Editing an antibody against a Campylobacter lactoferrin binding protein

The antibody in this study covered a largely helical surface of a lactoferrin binding protein from Campylobacter, where a patch of aromatic and aliphatic side chains lay beside acidic and other polar ones. All structures and changes in binding described here came from computation, not experiment.

Target sequence: MKKSLLFVALCAFAGQLAAAEMPAACEEYKKVSYDFIDSMAKQAQAQGKKDFDVAATKKEFEADYASIKKMSKEEQESTCNQGIAEVKELENMLKMMGSIK

Starting antibody Fv: VH: EVQLVESGGGVVQPGRSLRLSCAASGFPFFFATMHWVRQAPGKGLEWVAVIIFNESLKYYADSVKGRFTISRDNSKSTLYLQMNNLRAEDTAVYYCARGLYYDSDDDDDDYEAIAYWGQGTLVTVSS VL: QSVLTQPPSVSAAPGQKVTISCSGSSSLIGSNSLSWYQQLPGTAPKLLIYDVSKRPSGIPDRFSGSKSGTSATLGITGLQTGDEADYYCGTPDSSLNRYVFGGGTKLTVL

Folding the sequences together gives this model.
Amino acid sequence: MKKSLLFVALCAFAGQLAAAEMPAACEEYKKVSYDFIDSMAKQAQAQGKKDFDVAATKKEFEADYASIKKMSKEEQESTCNQGIAEVKELENMLKMMGSIK
Amino acid sequence: EVQLVESGGGVVQPGRSLRLSCAASGFPFFFATMHWVRQAPGKGLEWVAVIIFNESLKYYADSVKGRFTISRDNSKSTLYLQMNNLRAEDTAVYYCARGLYYDSDDDDDDYEAIAYWGQGTLVTVSS
Amino acid sequence: QSVLTQPPSVSAAPGQKVTISCSGSSSLIGSNSLSWYQQLPGTAPKLLIYDVSKRPSGIPDRFSGSKSGTSATLGITGLQTGDEADYYCGTPDSSLNRYVFGGGTKLTVL
């Protein structure tokens, strides 16, 4: 029986086991993205708009986010850092327009 | 790096419909502000439509409002333009383009520039 | 009809300097930032200048931009035959419900 943890440990570098999850930048990207989506939903409700579906929007984000999981770890980190910057700039622009708080 | 590849152009008769696609890669598509811009032969650039974030924030030029629909599929990183009731004046090269928001150095508001452009797809509306 | 006005054409010899103007309302140019786009013959437009005067990576410093009042200016020094192109100014409308391009300026290098 060659199902030992030693075989898995030899193939699973400590970094690979820790990297089974996305880089820290990608966890932040997901967090700021969810916070932004929630912010948009609150603003839509305050304006009486009925067409903003938070659950569907988060599902769409998760589909896009899943494509990042297919990238190399270096590409994931670069892409997620770029995504964080873009969410922040978009949020700032929308706040100045009065579209969100 | 950033790539935008349009497809779906062709020759169609007036009153018909056509759907353009734009395959995007090399950037996080979900939050990208995406535009369609067209250029009639020998003419200047004409902005057509934008989708900011999602289906709730879509805007159109008056010349296409009610006939064209911009949409996106984030799971495929693809932008669409559905063009209904086409007219001769819709004949143009259609560019898929990505807007970026920049923080201004001066105390001004953040601004959008149309930073990346596809190579375009030709739509010809002719009898 | 574009709400951003550009001269239809400008020309200059290789090595010289040319400027291209873009004029509009105070609510459009005076209050908003502005970008310039270059379209070489038979190609897609590309971003040349953003936020009035900033150059994207890869754009040489002989391209410059400025704004004064309701007019923006693209400057090109050390003209090369490869600079022959159409040049467009562009800005978001202050409402951000649309994006607006100037009518375009054809640069001819003699």

Residues are numbered sequentially along each chain, not by an antibody scheme. At the start, heavy-chain F30 and F31 in the CDR-H1 loop and F53 in CDR-H2 met the hydrophobic patch around target F36 and F61, while CDR-H3 lay near target E86 and E89. Each trial was made from, and compared with, the best sequence so far, called the working design.

In trial 1, heavy-chain F30E/Y102E was predicted to bind far worse. F30 had rested against target I37, E60, F61 and D64, while Y102 only grazed target E89. The variant could not be placed reliably on the target. Repulsion between acidic groups was a plausible cause, but neither edit could be blamed alone.

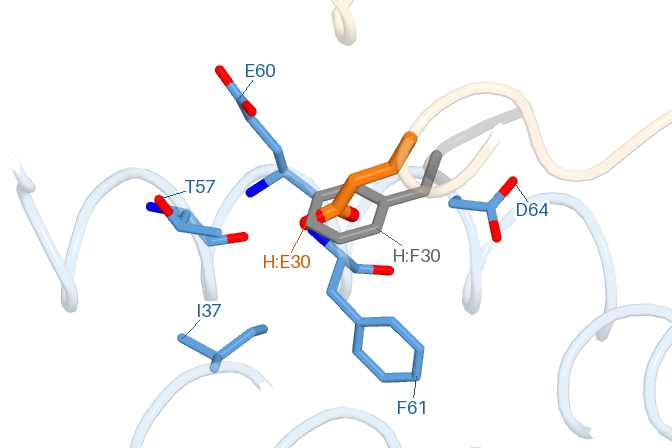
Heavy-chain F30E is shown near target I37, E60, F61 and D64, with the old side chain gray, the new one orange and target residues blue. Dashes in these pictures mark polar contacts in a single prediction; a bond that most other predictions lack is treated as absent in the text.

Trial 2, heavy-chain L100S in CDR-H3, scored about level with the working design and was not kept. Leucine and serine both merely brushed target E86, suggesting that the leucine had contributed little.

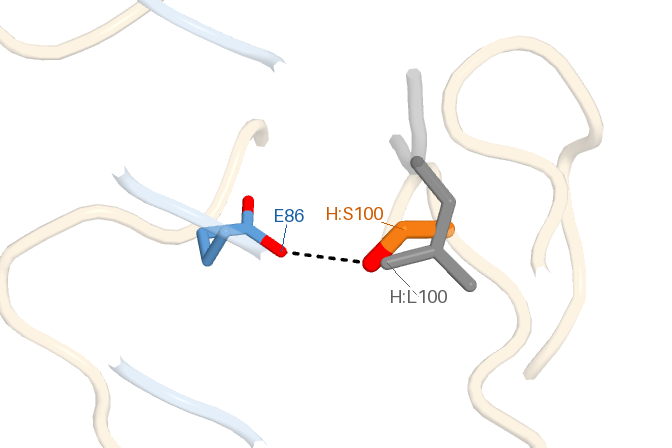
Heavy-chain L100S is shown beside target E86.

Trial 3, heavy-chain L100F/D109Y, was predicted to improve binding and became the working design. The pose shifted, and F100 lay against target Q82, A85 and E86. Heavy-chain D109 had hardly reached target M96, whereas the tyrosine met target A85 and E89 and hydrogen-bonded to the latter. Rings can cover a small alanine and the carbon stems of neighbouring polar residues, and removing a negative charge probably suited this acidic helix. The share owed to each edit was unknown.

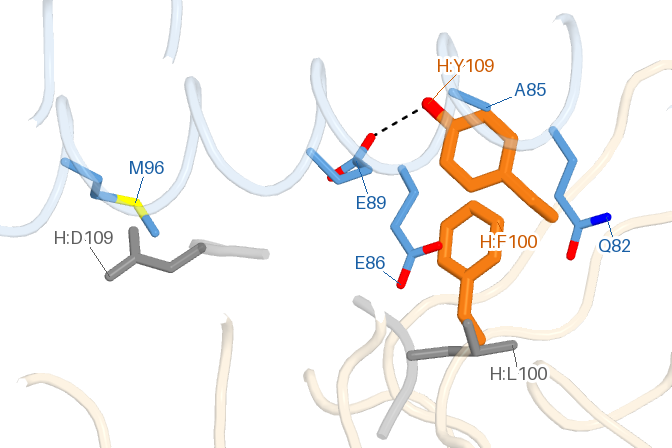
Heavy-chain L100F/D109Y is shown with target Q82, A85, E86, E89 and M96.

Heavy-chain T33Y/F100Y, in trial 4, scored far below the working design. In CDR-H1, position 33 exchanged a backbone hydrogen bond to target E86 for contact with target M93. Heavy-chain Y100 touched target E86 and E89 but no longer Q82 or A85. Either loss could have mattered.

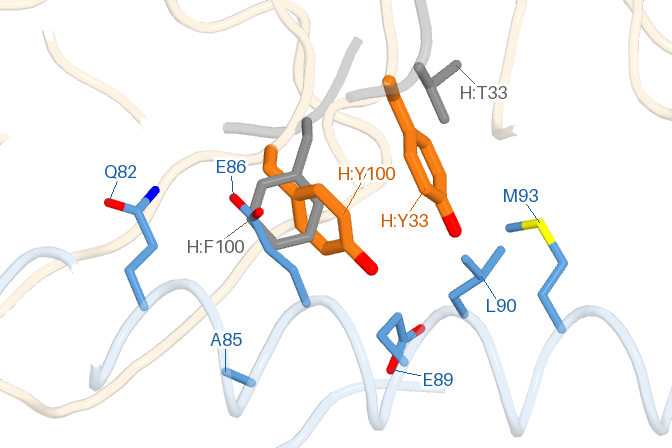
Heavy-chain T33Y/F100Y is shown with target Q82, A85, E86, E89 and M93.

In trial 5, heavy-chain F31L was predicted to destabilize the complex greatly. The phenylalanine had sat among target Y29, S33, F36, F61, V87 and L90, of which leucine reached only F36 and V87. Although still hydrophobic, it seemed too small to fill this pocket.

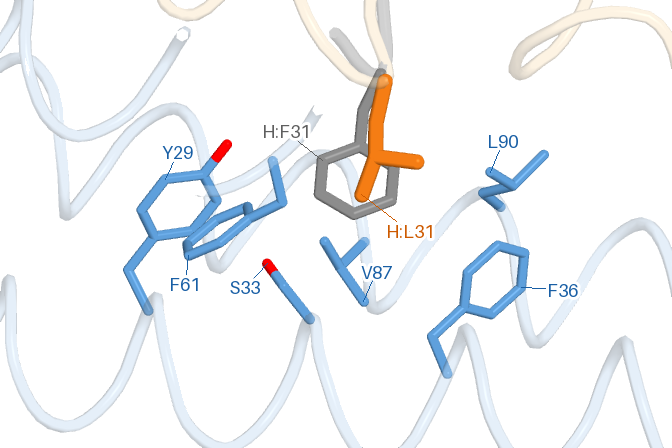
Heavy-chain F31L is shown among target Y29, S33, F36, F61, V87 and L90.

Trial 6, heavy-chain Y102R, was predicted to bind worse. The tyrosine had covered target N81, Q82 and A85, and arginine let go of A85. The hydrogen bond from heavy-chain R98 to target Q82 also disappeared. Against these uncharged residues, a flexible cation was apparently a poor substitute for a ring.

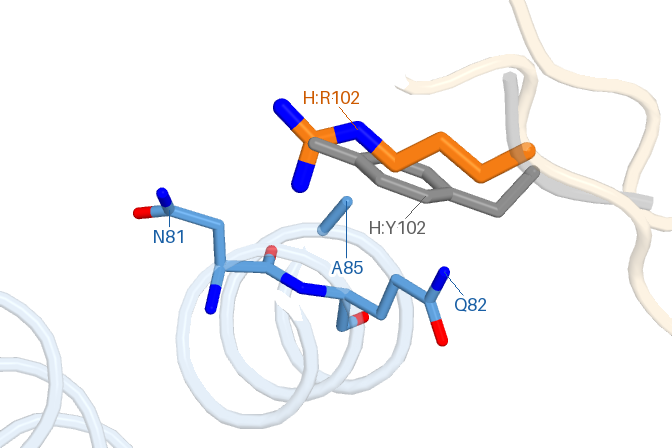
Heavy-chain Y102R is shown beside target N81, Q82 and A85.

In trial 7, heavy-chain F31W scored above the working design and was carried forward. Tryptophan kept most of the phenylalanine's partners, giving up target F61 but reaching I37 and M40, and it formed a hydrogen bond to target S33. Its larger ring system, with an NH donor, probably suited a hydrophobic pocket that also held a serine.

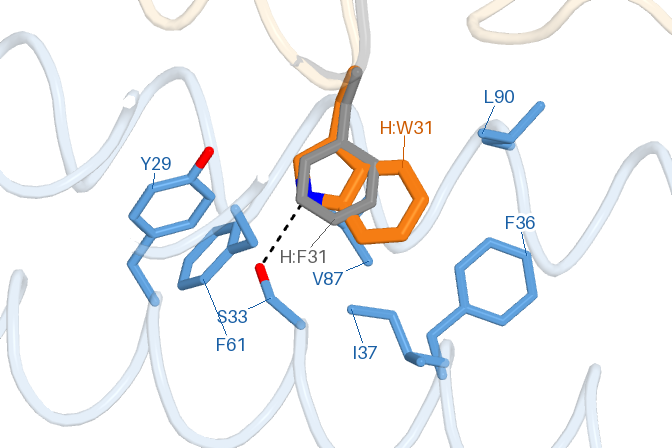
Heavy-chain F31W is shown among target Y29, S33, F36, I37, F61, V87 and L90.

Trial 8, heavy-chain F27E in CDR-H1, was predicted to stabilize the complex and joined the working design. Both side chains only skimmed target T79 and Q82, so direct contacts did not explain the gain. Nearby, heavy-chain P28 picked up target I68 and heavy-chain W31 picked up target F61 and E86, although hydrogen bonds from heavy-chain T33 and R98 were lost.

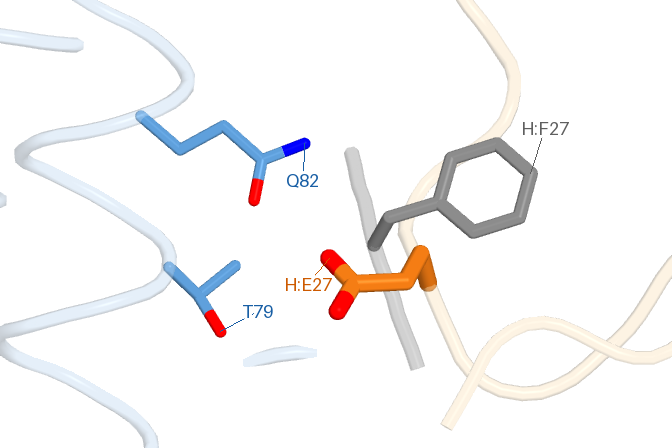
Heavy-chain F27E is shown near target T79 and Q82.

Heavy-chain F53Y/Y102F, in trial 9, left predicted binding about unchanged and was set aside. Position 53 kept target F36 and L90 but lost M40, while position 102 still covered target N81, Q82 and A85. This suggested that the ring of heavy-chain Y102 mattered more than its hydroxyl, though the edits might have offset each other.

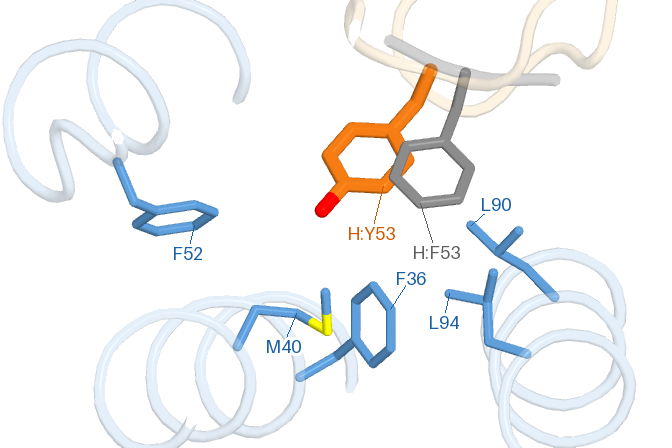
Heavy-chain F53Y is shown with target F36, M40 and L90.

Trial 10, heavy-chain Y59K in CDR-H2, scored much like the working design and was not adopted. The tyrosine had made glancing contact with target M97 and the lysine found no lasting partner, consistent with a position on the rim of the interface.

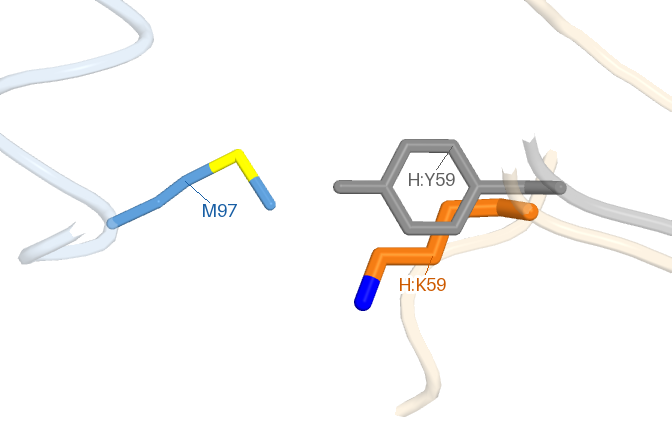
Heavy-chain Y59K is shown near target M97.

In trial 11, heavy-chain F100K/Y111R was predicted to impair binding severely. F100 had spanned target Q82, A85, E86 and E89, whereas lysine met only E86, forming a salt bridge. Further along CDR-H3, position 111 moved from target E89 to L90 and M93. The new charge pair apparently could not repay what the two edits together had cost.

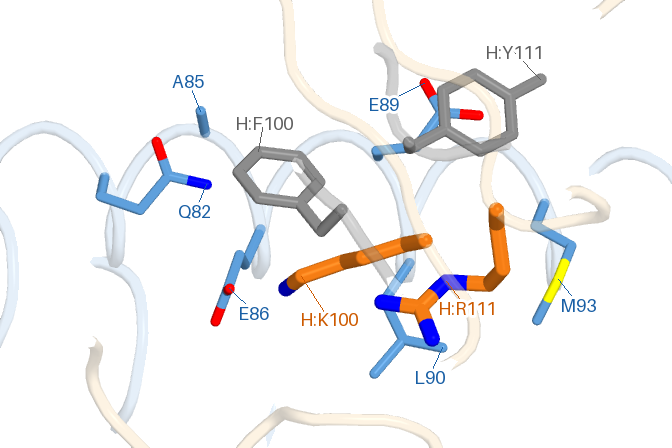
Heavy-chain F100K/Y111R is shown with target Q82, A85, E86, E89, L90 and M93.

Trial 12, heavy-chain F100L, scored far below the working design. Restoring the original leucine left only target E86 of the ring's partners. The pose shifted, and heavy-chain F30 lost its backbone hydrogen bond to target D64. This single edit isolated the value of the phenylalanine, which seemed to help seat CDR-H1 as well as its own loop.

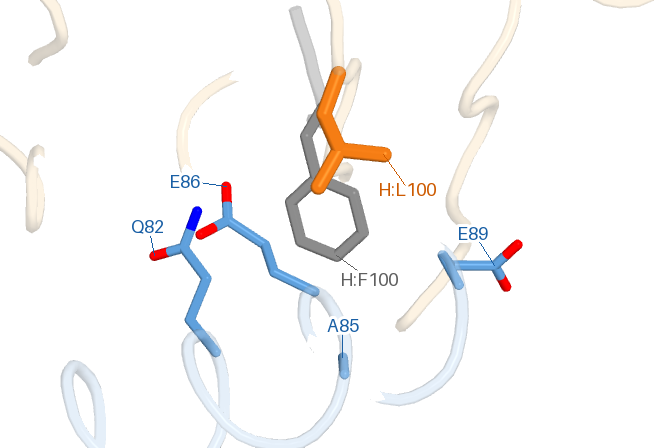
Heavy-chain F100L is shown beside target Q82, A85, E86 and E89.

With heavy-chain F30S, in trial 13, the antibody was predicted to bind much worse. Serine kept the backbone hydrogen bond to target D64 and added another to the same residue, but the ring's packing against target E60, F61 and D64 was gone. That buried surface was probably worth more than the added polar contact.

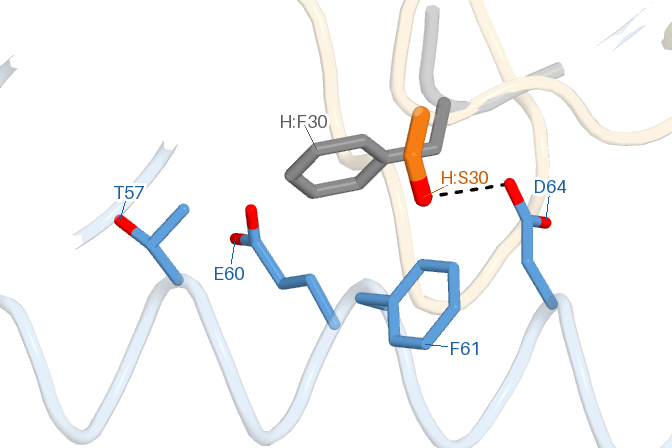
Heavy-chain F30S is shown with target T57, E60, F61 and D64.

Trial 14, heavy-chain Y59F, made no appreciable difference to predicted binding and was not kept. Either ring just brushed target M97, so the hydroxyl appeared dispensable.

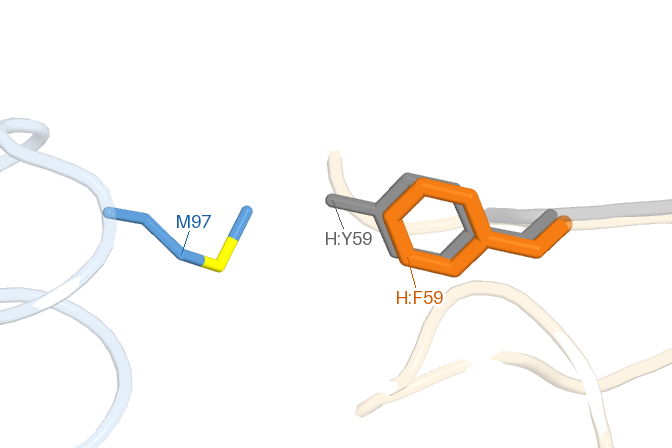
Heavy-chain Y59F is shown near target M97.

In trial 15, heavy-chain F29W/Y102T was predicted to destabilize the complex strongly. The backbone hydrogen bonds from heavy-chain positions 29 and 30 to target D64 both vanished, and the threonine kept target Q82 but not N81 or A85. A displaced CDR-H1, reduced coverage by CDR-H3, or both could have been responsible.

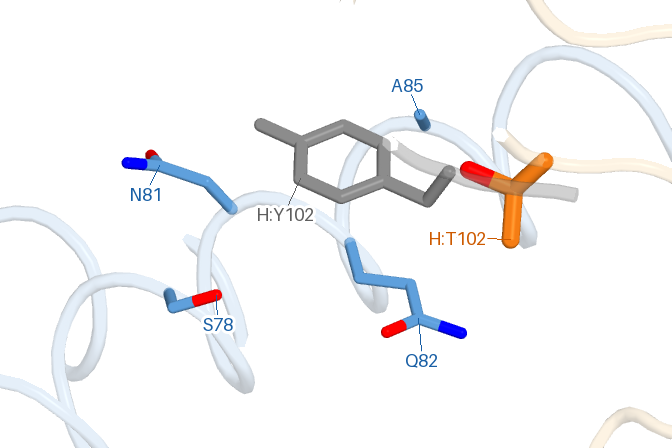
Heavy-chain Y102T is shown with target S78, N81, Q82 and A85.

Heavy-chain F100Y, alone in trial 16, was predicted to bind far worse. Where phenylalanine had stretched along the helix from target Q82 to E89, tyrosine scarcely touched E86. The pose moved, and heavy-chain Y109 lost its hydrogen bond to target E89. The site seemingly could not accommodate the hydroxyl, which may also account for trial 4.

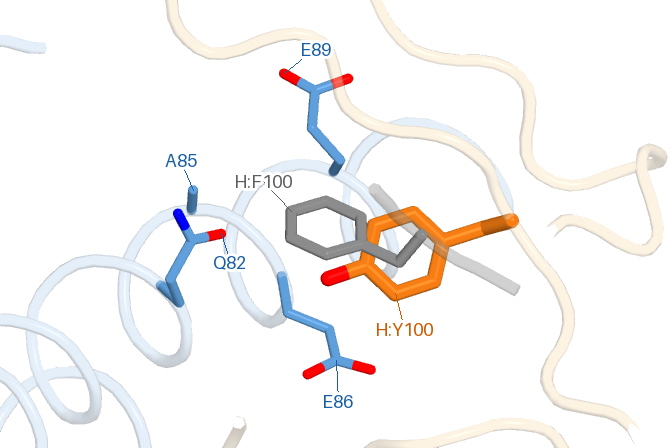
Heavy-chain F100Y is shown beside target Q82, A85, E86 and E89.

Trial 17, heavy-chain F30M, scored far below the working design. Methionine retained target E60 and F61 and the backbone bond to D64, but packed against T57 in place of D64. Next door, heavy-chain W31 lost its hydrogen bond to target S33. Together with the serine result, this suggested a need for the flat ring, beyond hydrophobicity alone.

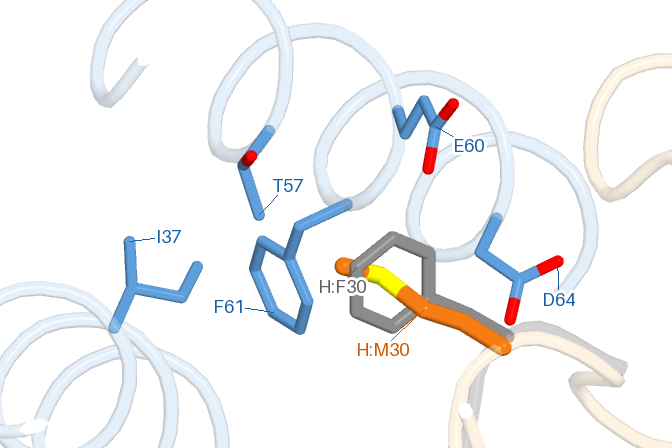
Heavy-chain F30M is shown with target T57, E60, F61 and D64.

In trial 18, heavy-chain P28G/Y109F was predicted to impair binding greatly. Glycine gave up the proline's contacts with target I68 and T79, and CDR-H1 lost its hydrogen bonds to target D64 and S33, perhaps because the loop became more flexible. Heavy-chain F109 still touched target E89 but lost the hydrogen bond to it and the contact with A85. The two effects could not be separated.

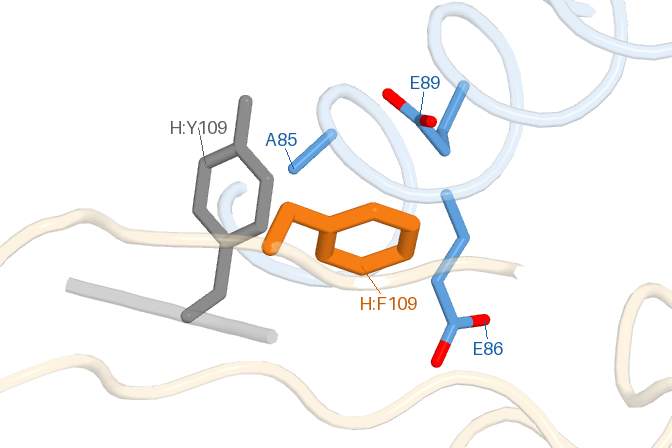
Heavy-chain Y109F is shown beside target A85, E86 and E89.

The best design overall was that of trial 8, carrying heavy-chain F27E/F31W/L100F/D109Y with the light-chain sequence unchanged. It was predicted to bind far better than the start, and its interface was modelled with confidence.

Final antibody Fv: VH: EVQLVESGGGVVQPGRSLRLSCAASGEPFFWATMHWVRQAPGKGLEWVAVIIFNESLKYYADSVKGRFTISRDNSKSTLYLQMNNLRAEDTAVYYCARGFYYDSDDDDYDYEAIAYWGQGTLVTVSS VL: QSVLTQPPSVSAAPGQKVTISCSGSSSLIGSNSLSWYQQLPGTAPKLLIYDVSKRPSGIPDRFSGSKSGTSATLGITGLQTGDEADYYCGTPDSSLNRYVFGGGTKLTVL

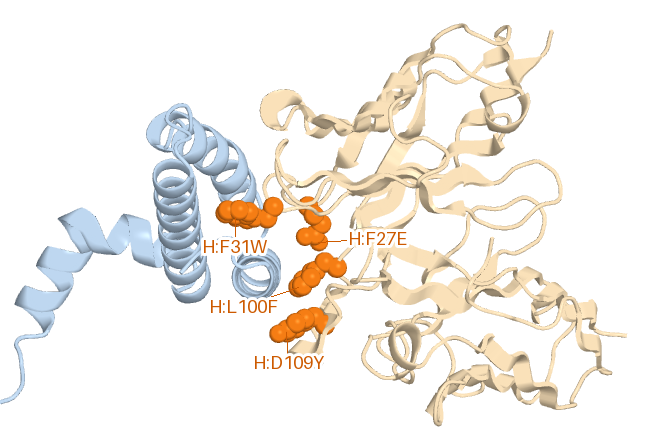
The whole final complex is shown with the target pale blue, the binder pale orange and the side chains that differ from the start as orange spheres.

The predictions favored an interface carried by aromatic heavy-chain residues in two areas. At the hydrophobic patch, they favored tryptophan at heavy-chain 31 to fill the pocket and bond to target S33, and phenylalanine at heavy-chain 30 against target F61, with the loop backbone bonded to target D64. Along the helix from target N81 to E89, they favored phenylalanine at heavy-chain 100 and a ring at 102, with tyrosine at 109 supported only by paired edits. Glutamate was preferred to phenylalanine at heavy-chain 27 for unclear reasons, and position 59 tolerated both replacements. The predictions argued against smaller or more flexible side chains at heavy-chain 30, 31 and 100, against a hydroxyl on the ring at 100, and against trading CDR-H3 rings for positive charges merely because the target surface was acidic.